# Mutating a minibinder against a GIY-YIG nuclease family protein

Our target is a GIY-YIG nuclease family protein from Bacteroidota.

Target sequence: MVKYTVYILYSEKIDQFYRGQTKDLNDRLKRHNKGIEKFTQNGTPWRLMWSTIKETRSESLKLETKLKNLSRERLIRFMLKYKEDIAEQEILLFLQKLT

Starting binder sequence: SEAVRRGKGLKEEAVEEVKEVPDDEKFRDLLSDVQNAIIMLRDSEKDPERKKALEKLVEETREAVREEYRKKQ

A model of the two together, with the target as the first chain:
């Protein structure tokens, strides 16, 4: 069964978030961080902040759309609301300081 | 931390060429990158009217691609 990961990255260098979905998070994150993708290379390194798995493409696209419609502030509050999907405890503390 | 730079870079440099990605996934990835670039502009924009226009552009871009993808199905 194919699984779809919806994820949020953060770049401290440019103080920006990236919101996406993928069938292979590890490969996609490597691509972002190797600096071979024109639109994200200026923000390397990108750090995984939050991720969740959806069973279908339809579900993953709906959530991705929602995340891309959120403001920066609402995106941070979203991650704090769904703490179980925050990548590490250190990231939870970091996000709490941003609010 | 300085000594780590030389030793660890070799493995990653040699391990993998860019993984071949199907054309439809390449397009989806490119679209996501474009949308994120617009989002980053929106989040940096101080003018409320320009910010609102950028929000609309993100939505319109997703609608256009969703319609195009539906035609291929």
């Amino acid at each position: 069964m194919v699984k779809y990961t919806v994820y949020i990255l953060y770049s401290e260098k440019i103080d920006q978030f990236y919101r996406g979905q993928t069938k292979d998070l590890n490969d996609r994150l490597k691509r972002h961080n190797k600096g071979i993708e024109k639109f994200t290379q200026n923000g390397t390194p990108w750090r995984l902040m939050w991720s969740t798995i959806k069973e279908t493409r339809s579900e993953s696209l709906k959530l991705e759309t929602k995340l891309k419609n959120l403001s920066r502030e609402r995106l941070i509050r979203f991650m704090l609301k769904y703490k179980e999907d925050i990548a590490e405890q250190e990231i939870l503390l970091f996000l709490q300081k941003l609010t | 931390s300085e000594a780590v730079r030389r030793g660890k870079g070799l493995k990653e440099e040699a391990v993998e060429e860019v993984k071949e990605v199907p054309d439809d996934e390449k397009f989806r990835d490119l679209l996501s990158d474009v949308q994120n670039a617009i989002i980053m502009l929106r989040d940096s924009e101080k003018d409320p009217e320009r910010k609102k226009a950028l929000e609309k552009l993100v939505e319109e871009t997703r609608e256009a691609v969703r319609e195009e993808y539906r035609k291929k199905q």

Every structure and outcome here comes from modelling and scoring the interface by computer, not from experiment.

## Ser32Asn

We begin with the starting design as our template. Ser32, in the binder's second helix, hydrogen-bonds to target Tyr18 and Lys68. With asparagine there, the candidate scores about level with the template, so serine stays. Asn32 keeps the bond to Lys68 but loses the one to Tyr18, at no evident cost here.

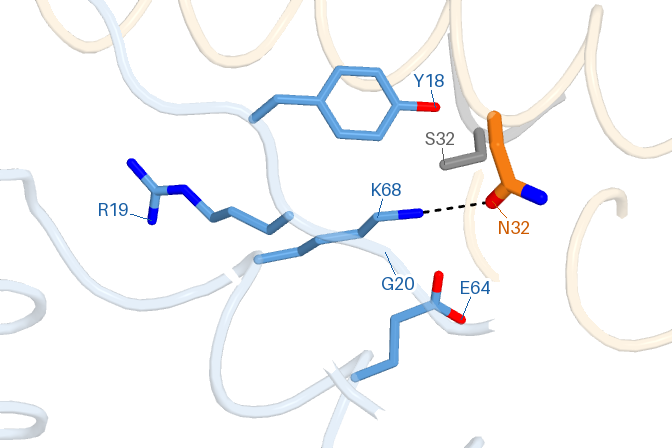
Ser32Asn, with the old side chain gray, the new one orange, and target Tyr18, Arg19, Gly20, Glu64 and Lys68 blue. In every panel, a dashed line is a polar contact in that particular model; the discussion ignores those that don't recur across predictions.

## Glu20Tyr

Now take Glu20, in the binder's first helix, which has no consistent contact with the target. Tyrosine makes neither a better nor a poorer predicted binder, and we keep the template. The ring finds no steady partner either, which probably explains the tie.

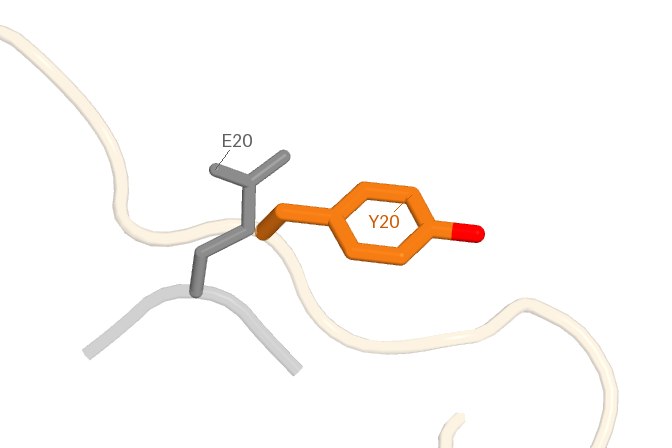
Glu20Tyr, with no target residue close enough to draw.

## Lys19Arg

Next door, binder Lys19 also lacks a regular partner on the target. The arginine candidate scores about the same and is set aside. Arg19 does form a salt bridge with target Asp27 and a backbone hydrogen bond with target Arg31, so notice that added contacts need not improve a design.

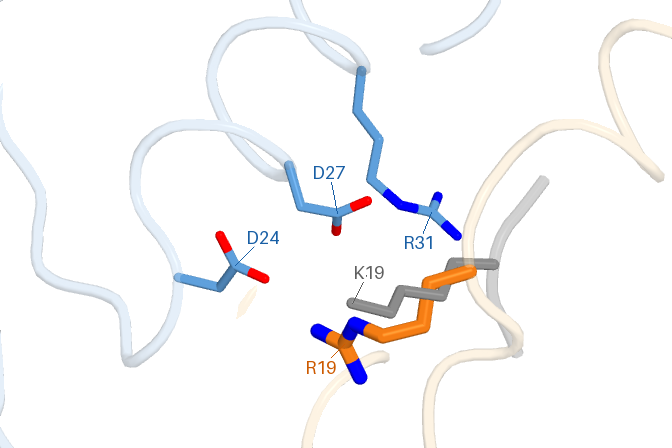
Lys19Arg beside target Asp24, Asp27 and Arg31.

## Arg62Tyr

Over in the binder's third helix, Arg62 rests against target Thr65. Mutating it to tyrosine leaves the prediction essentially unchanged, and the template stands. The ring only grazes target Glu64, Thr65 and Lys68, suggesting that this position contributes little.

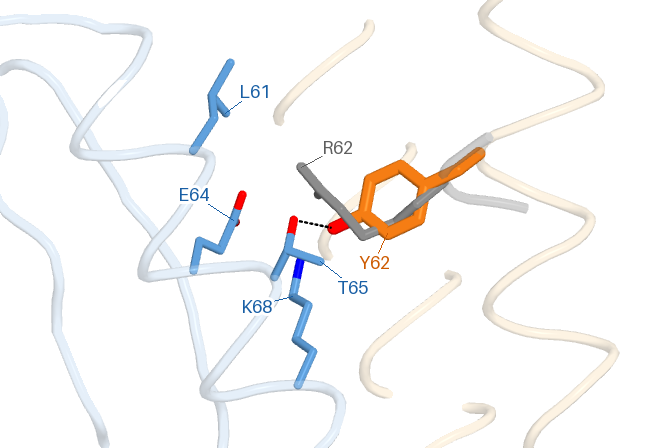
Arg62Tyr with target Leu61, Glu64, Thr65 and Lys68.

## Glu12Ile

Back in the first helix, binder Glu12 makes no lasting target contact, and we exchange its charge for a branched hydrocarbon. The candidate is level with the template, so glutamate remains. Ile12 does not engage the target either.

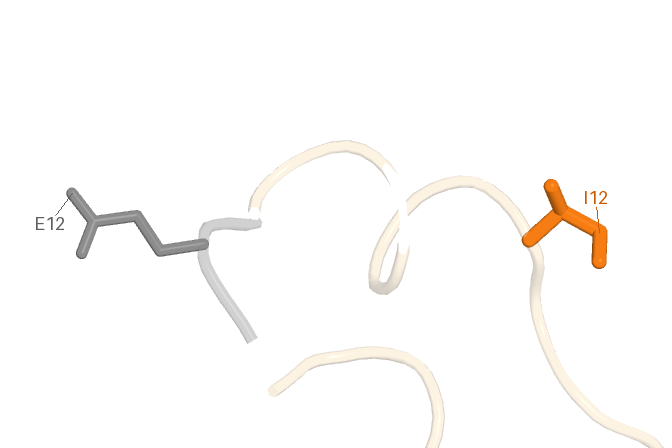
Glu12Ile, with the old binder laid onto the new pose and no target residue near enough to draw.

## Ile39Ser

Binder Ile39, in the second helix, lies against target Arg19 and Lys68. What happens with a small, polar serine? We get a poorer predicted binder, and isoleucine stays. Ser39 hydrogen-bonds to the backbone of Lys68 but gives up the packing. Arginine and lysine have long hydrocarbon stems beneath their charges, and covering these is probably worth more than the new bond.

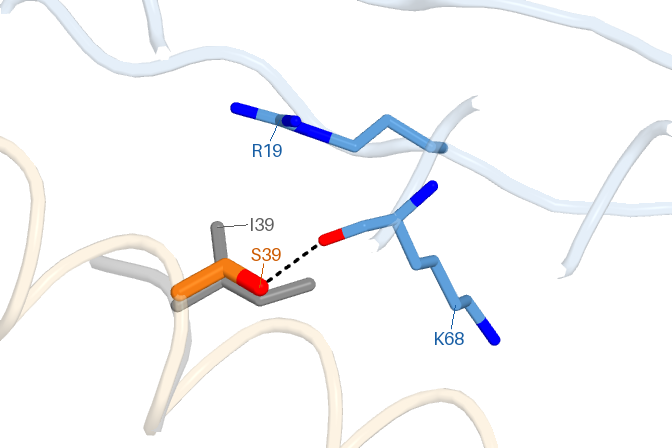
Ile39Ser next to target Arg19 and Lys68.

## Asp43Asn

One turn along, binder Asp43 forms a salt bridge with target Arg19. Asparagine keeps roughly the shape and removes the charge. This candidate scores above the template and takes its place.

Asn43 only brushes target Gln16 and Arg19. Nearby, binder Met40 gains packing against target Tyr18 while losing a backbone hydrogen bond with Gln16, and binder Arg42 no longer sits close to the like charge of Arg19. That rearrangement may help, but the contacts offer no clear explanation.

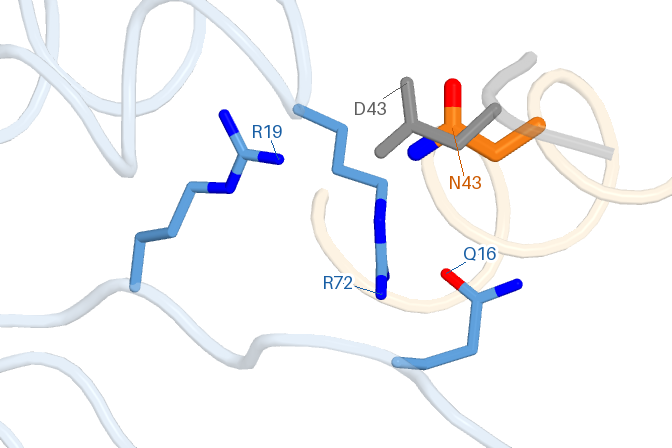
Asp43Asn with target Gln16, Arg19 and Arg72.

## Asn36Ser

With Asn43 carried forward, we turn to the middle of the second helix. Binder Asn36 leans on target Tyr18 and hydrogen-bonds to the backbone of target Arg19. Shortened to serine, it gives a far poorer predicted binder, which we discard. The candidate cannot be placed reliably on the target, so we have no new contacts to read. Serine is plausibly too short to do both of asparagine's jobs.

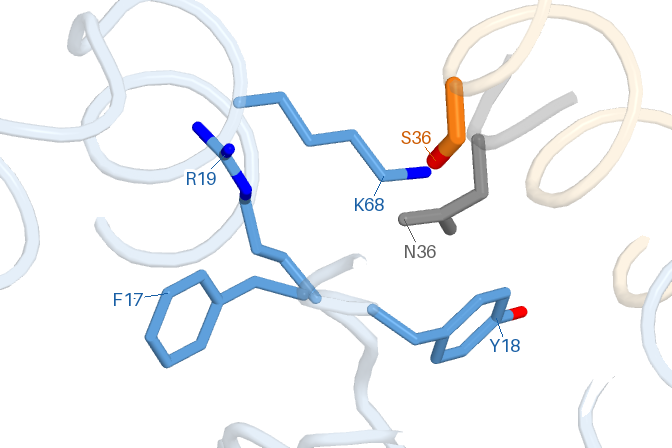
Asn36Ser with target Phe17, Tyr18, Arg19 and Lys68.

## Asp29Pro

Earlier in that helix, binder Asp29 presses against target Arg28 and forms a salt bridge with it. The proline candidate scores far below the template and is dropped. Its position on the target is uncertain. Proline removes the negative charge and lacks the backbone hydrogen that a helix uses for bonding, so either effect could be responsible.

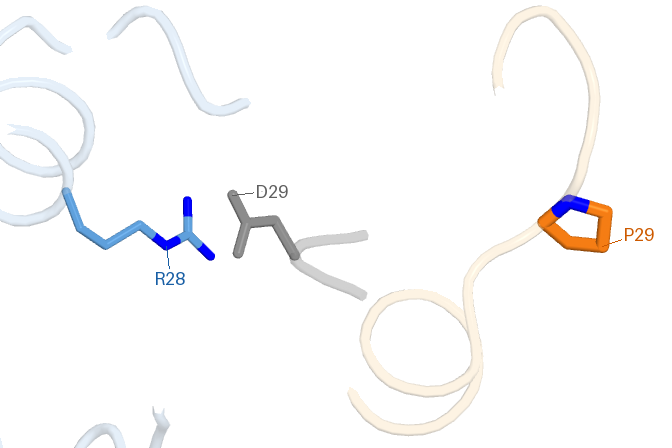
Asp29Pro, laid onto the earlier design's pose, with target Arg28.

## Asp29Tyr

At the same position, tyrosine now replaces the aspartate that pairs with target Arg28. This is a poorer predicted binder than the template, so Asp29 stays. Tyr29 sits against target Thr22 and Arg28 and hydrogen-bonds to Thr22, but it cannot make the salt bridge. Both replacements remove the charge and both lose ground, which suggests that the acid matters.

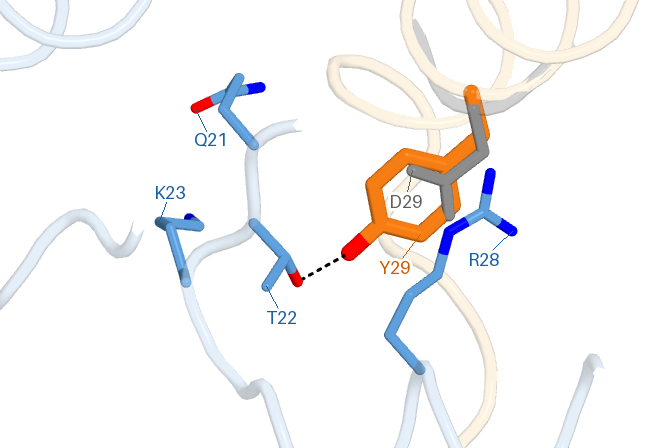
Asp29Tyr among target Gln21, Thr22, Lys23 and Arg28.

## Lys11Ile

Binder Lys11, in the first helix, has no persistent contact with the target. With isoleucine in its place, the candidate is a far better predicted binder and becomes our template.

Ile11 has no steady target contact either, but its neighbors gain some. Binder Leu10 and Glu13 now meet target Phe39, and Glu13 forms a salt bridge with target Lys38. Meanwhile, binder Met40, Arg62 and Tyr69 lose contacts with target Tyr18, Asn69 and Leu61, respectively. The effect looks indirect: perhaps isoleucine changes how the first helix settles, presenting it better to the target loop carrying Lys38 and Phe39.

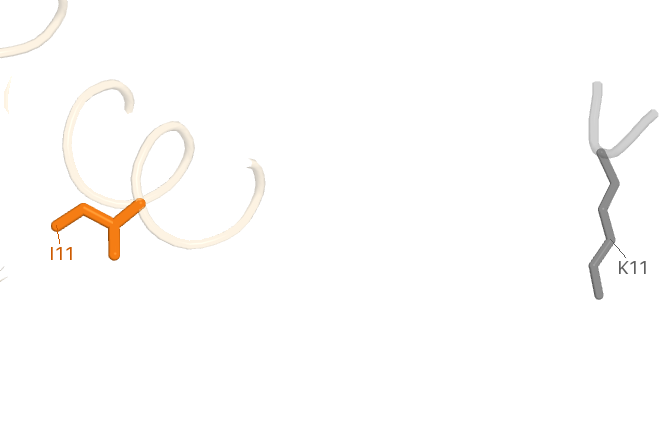
Lys11Ile, with the old binder laid onto the new pose and no target residue within drawing range.

## Asn43Asp

Our template now carries Ile11 and Asn43, and here Asn43 hydrogen-bonds to target Gln16 and lies against target Arg72. Restoring aspartate gives about the same result, so we keep asparagine. Asp43 trades those contacts for the salt bridge with target Arg19. Asparagine's earlier advantage apparently depends on the rest of the design.

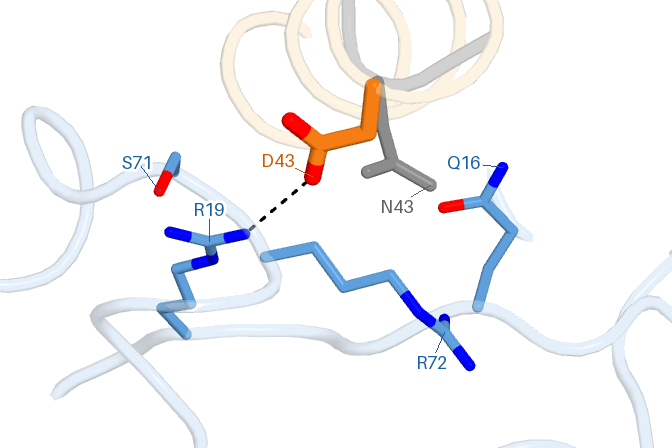
Asn43Asp with target Gln16, Arg19, Ser71 and Arg72.

## Asp33Val

Binder Asp33, in the second helix, hydrogen-bonds to target Tyr18, forms a salt bridge with target Arg28, and nestles against target Tyr18, Phe39 and Thr40. It also sits near the like charge of target Glu37. The valine candidate scores far below the template, and we leave it behind.

Val33 retains only the contact with Phe39, and binder Asp29 loses its packing and backbone hydrogen bond with Arg28. The polar network around Asp33 seems to outweigh any repulsion from Glu37.

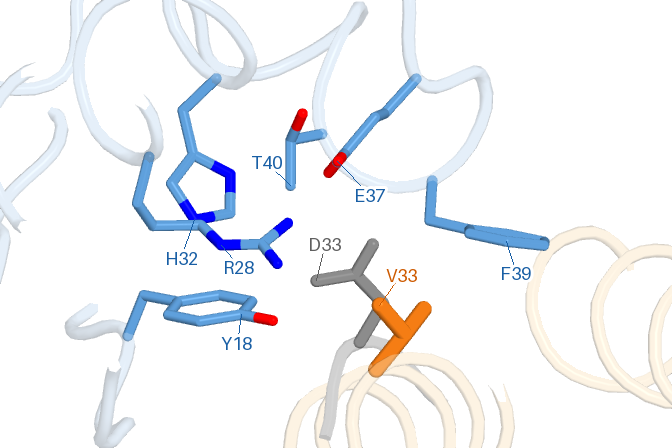
Asp33Val amid target Tyr18, Arg28, His32, Glu37, Phe39 and Thr40.

## Glu17Tyr

In the first helix, binder Glu17 forms a salt bridge with target Lys38 and touches target Phe39. Tyrosine scores on a par with it, and the template is unchanged. Tyr17 lies along Lys38, as binder Glu13 now does too, so packing may make up for the lost charge pair.

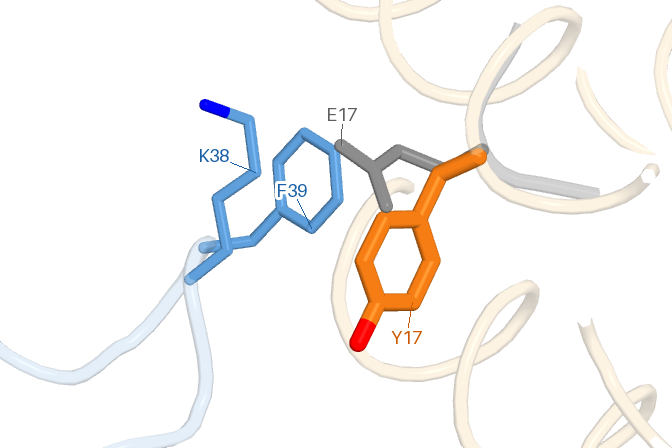
Glu17Tyr beside target Lys38 and Phe39.

## Gly9Glu

Binder Gly9 sits in the first helix without a stable target contact. Glutamate generally suits a helix better than glycine does. The candidate comes out about even with the template, so glycine stays. Glu9 finds no regular partner, and any benefit to the helix goes unseen in the prediction.

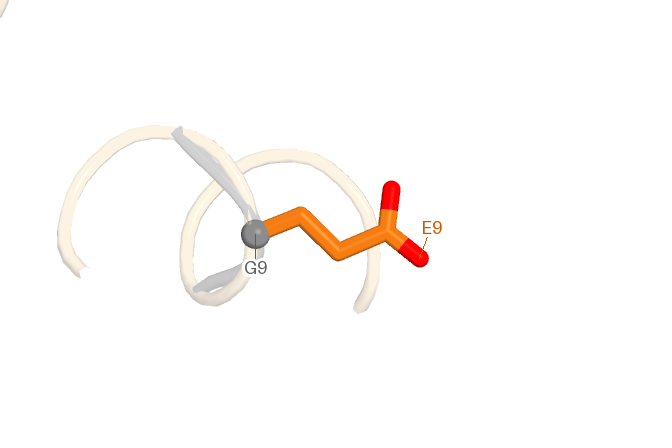
Gly9Glu, with no target residue close enough to show.

## Ser32Asn with Ile11 and Asn43 in place

Binder Ser32 still hydrogen-bonds to target Tyr18 and Lys68, and we meet the asparagine mutation again. This time the candidate scores below the template, and serine is kept. Asn32 bonds to target Glu64 and Lys68, once more abandoning Tyr18. That loss was tolerated before, so the contacts alone do not explain the difference. Perhaps this template accommodates the larger side chain less easily.

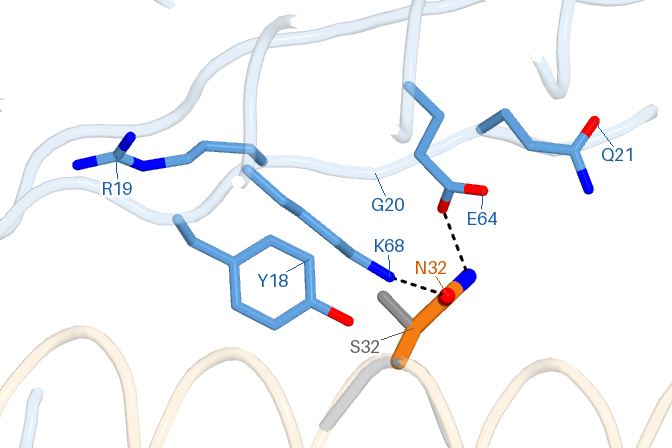
Ser32Asn with target Tyr18, Arg19, Gly20, Gln21, Glu64 and Lys68.

## Lys11Ile/Asp43Asn and what the target wants

Our best design overall is Lys11Ile/Asp43Asn, a far better predicted binder than the starting design, with a confidently modelled interface.

Final sequence: SEAVRRGKGLIEEAVEEVKEVPDDEKFRDLLSDVQNAIIMLRNSEKDPERKKALEKLVEETREAVREEYRKKQ

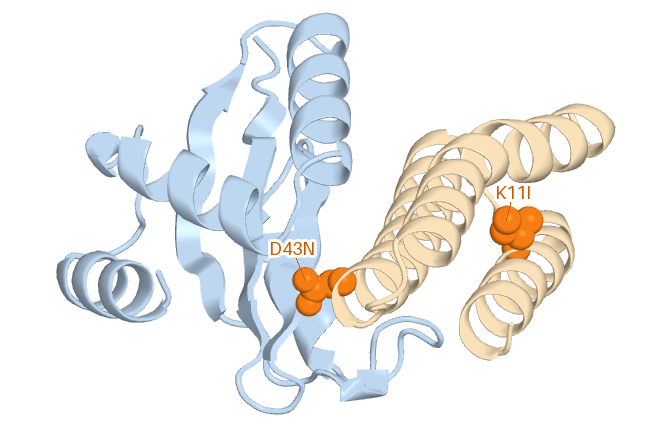
The final complex, with the target pale blue, the binder pale orange, and the Lys11Ile/Asp43Asn side chains as orange spheres.

So what do the predictions favor? The binder's second helix carries the interface. It does best with acidic side chains at 29 and 33 facing target Arg28, a small serine at 32 bonding to target Tyr18 and Lys68, asparagine at 36 reaching the backbone of target Arg19, and hydrophobic bulk at 39 against Lys68.

In the first helix, the predictions favor isoleucine over lysine at 11, with binder Leu10, Glu13 and Glu17 meeting the target loop at Lys38 and Phe39. Position 17 also accepts tyrosine, and once Ile11 is present, position 43 takes asparagine or aspartate. The mutations tried at binder positions 9, 12, 19, 20 and 62 make little difference.

For predicted binding, avoid removing the acids at 29 and 33, putting proline at 29, shrinking 36 or 39 to serine, or enlarging 32 to asparagine in the final design.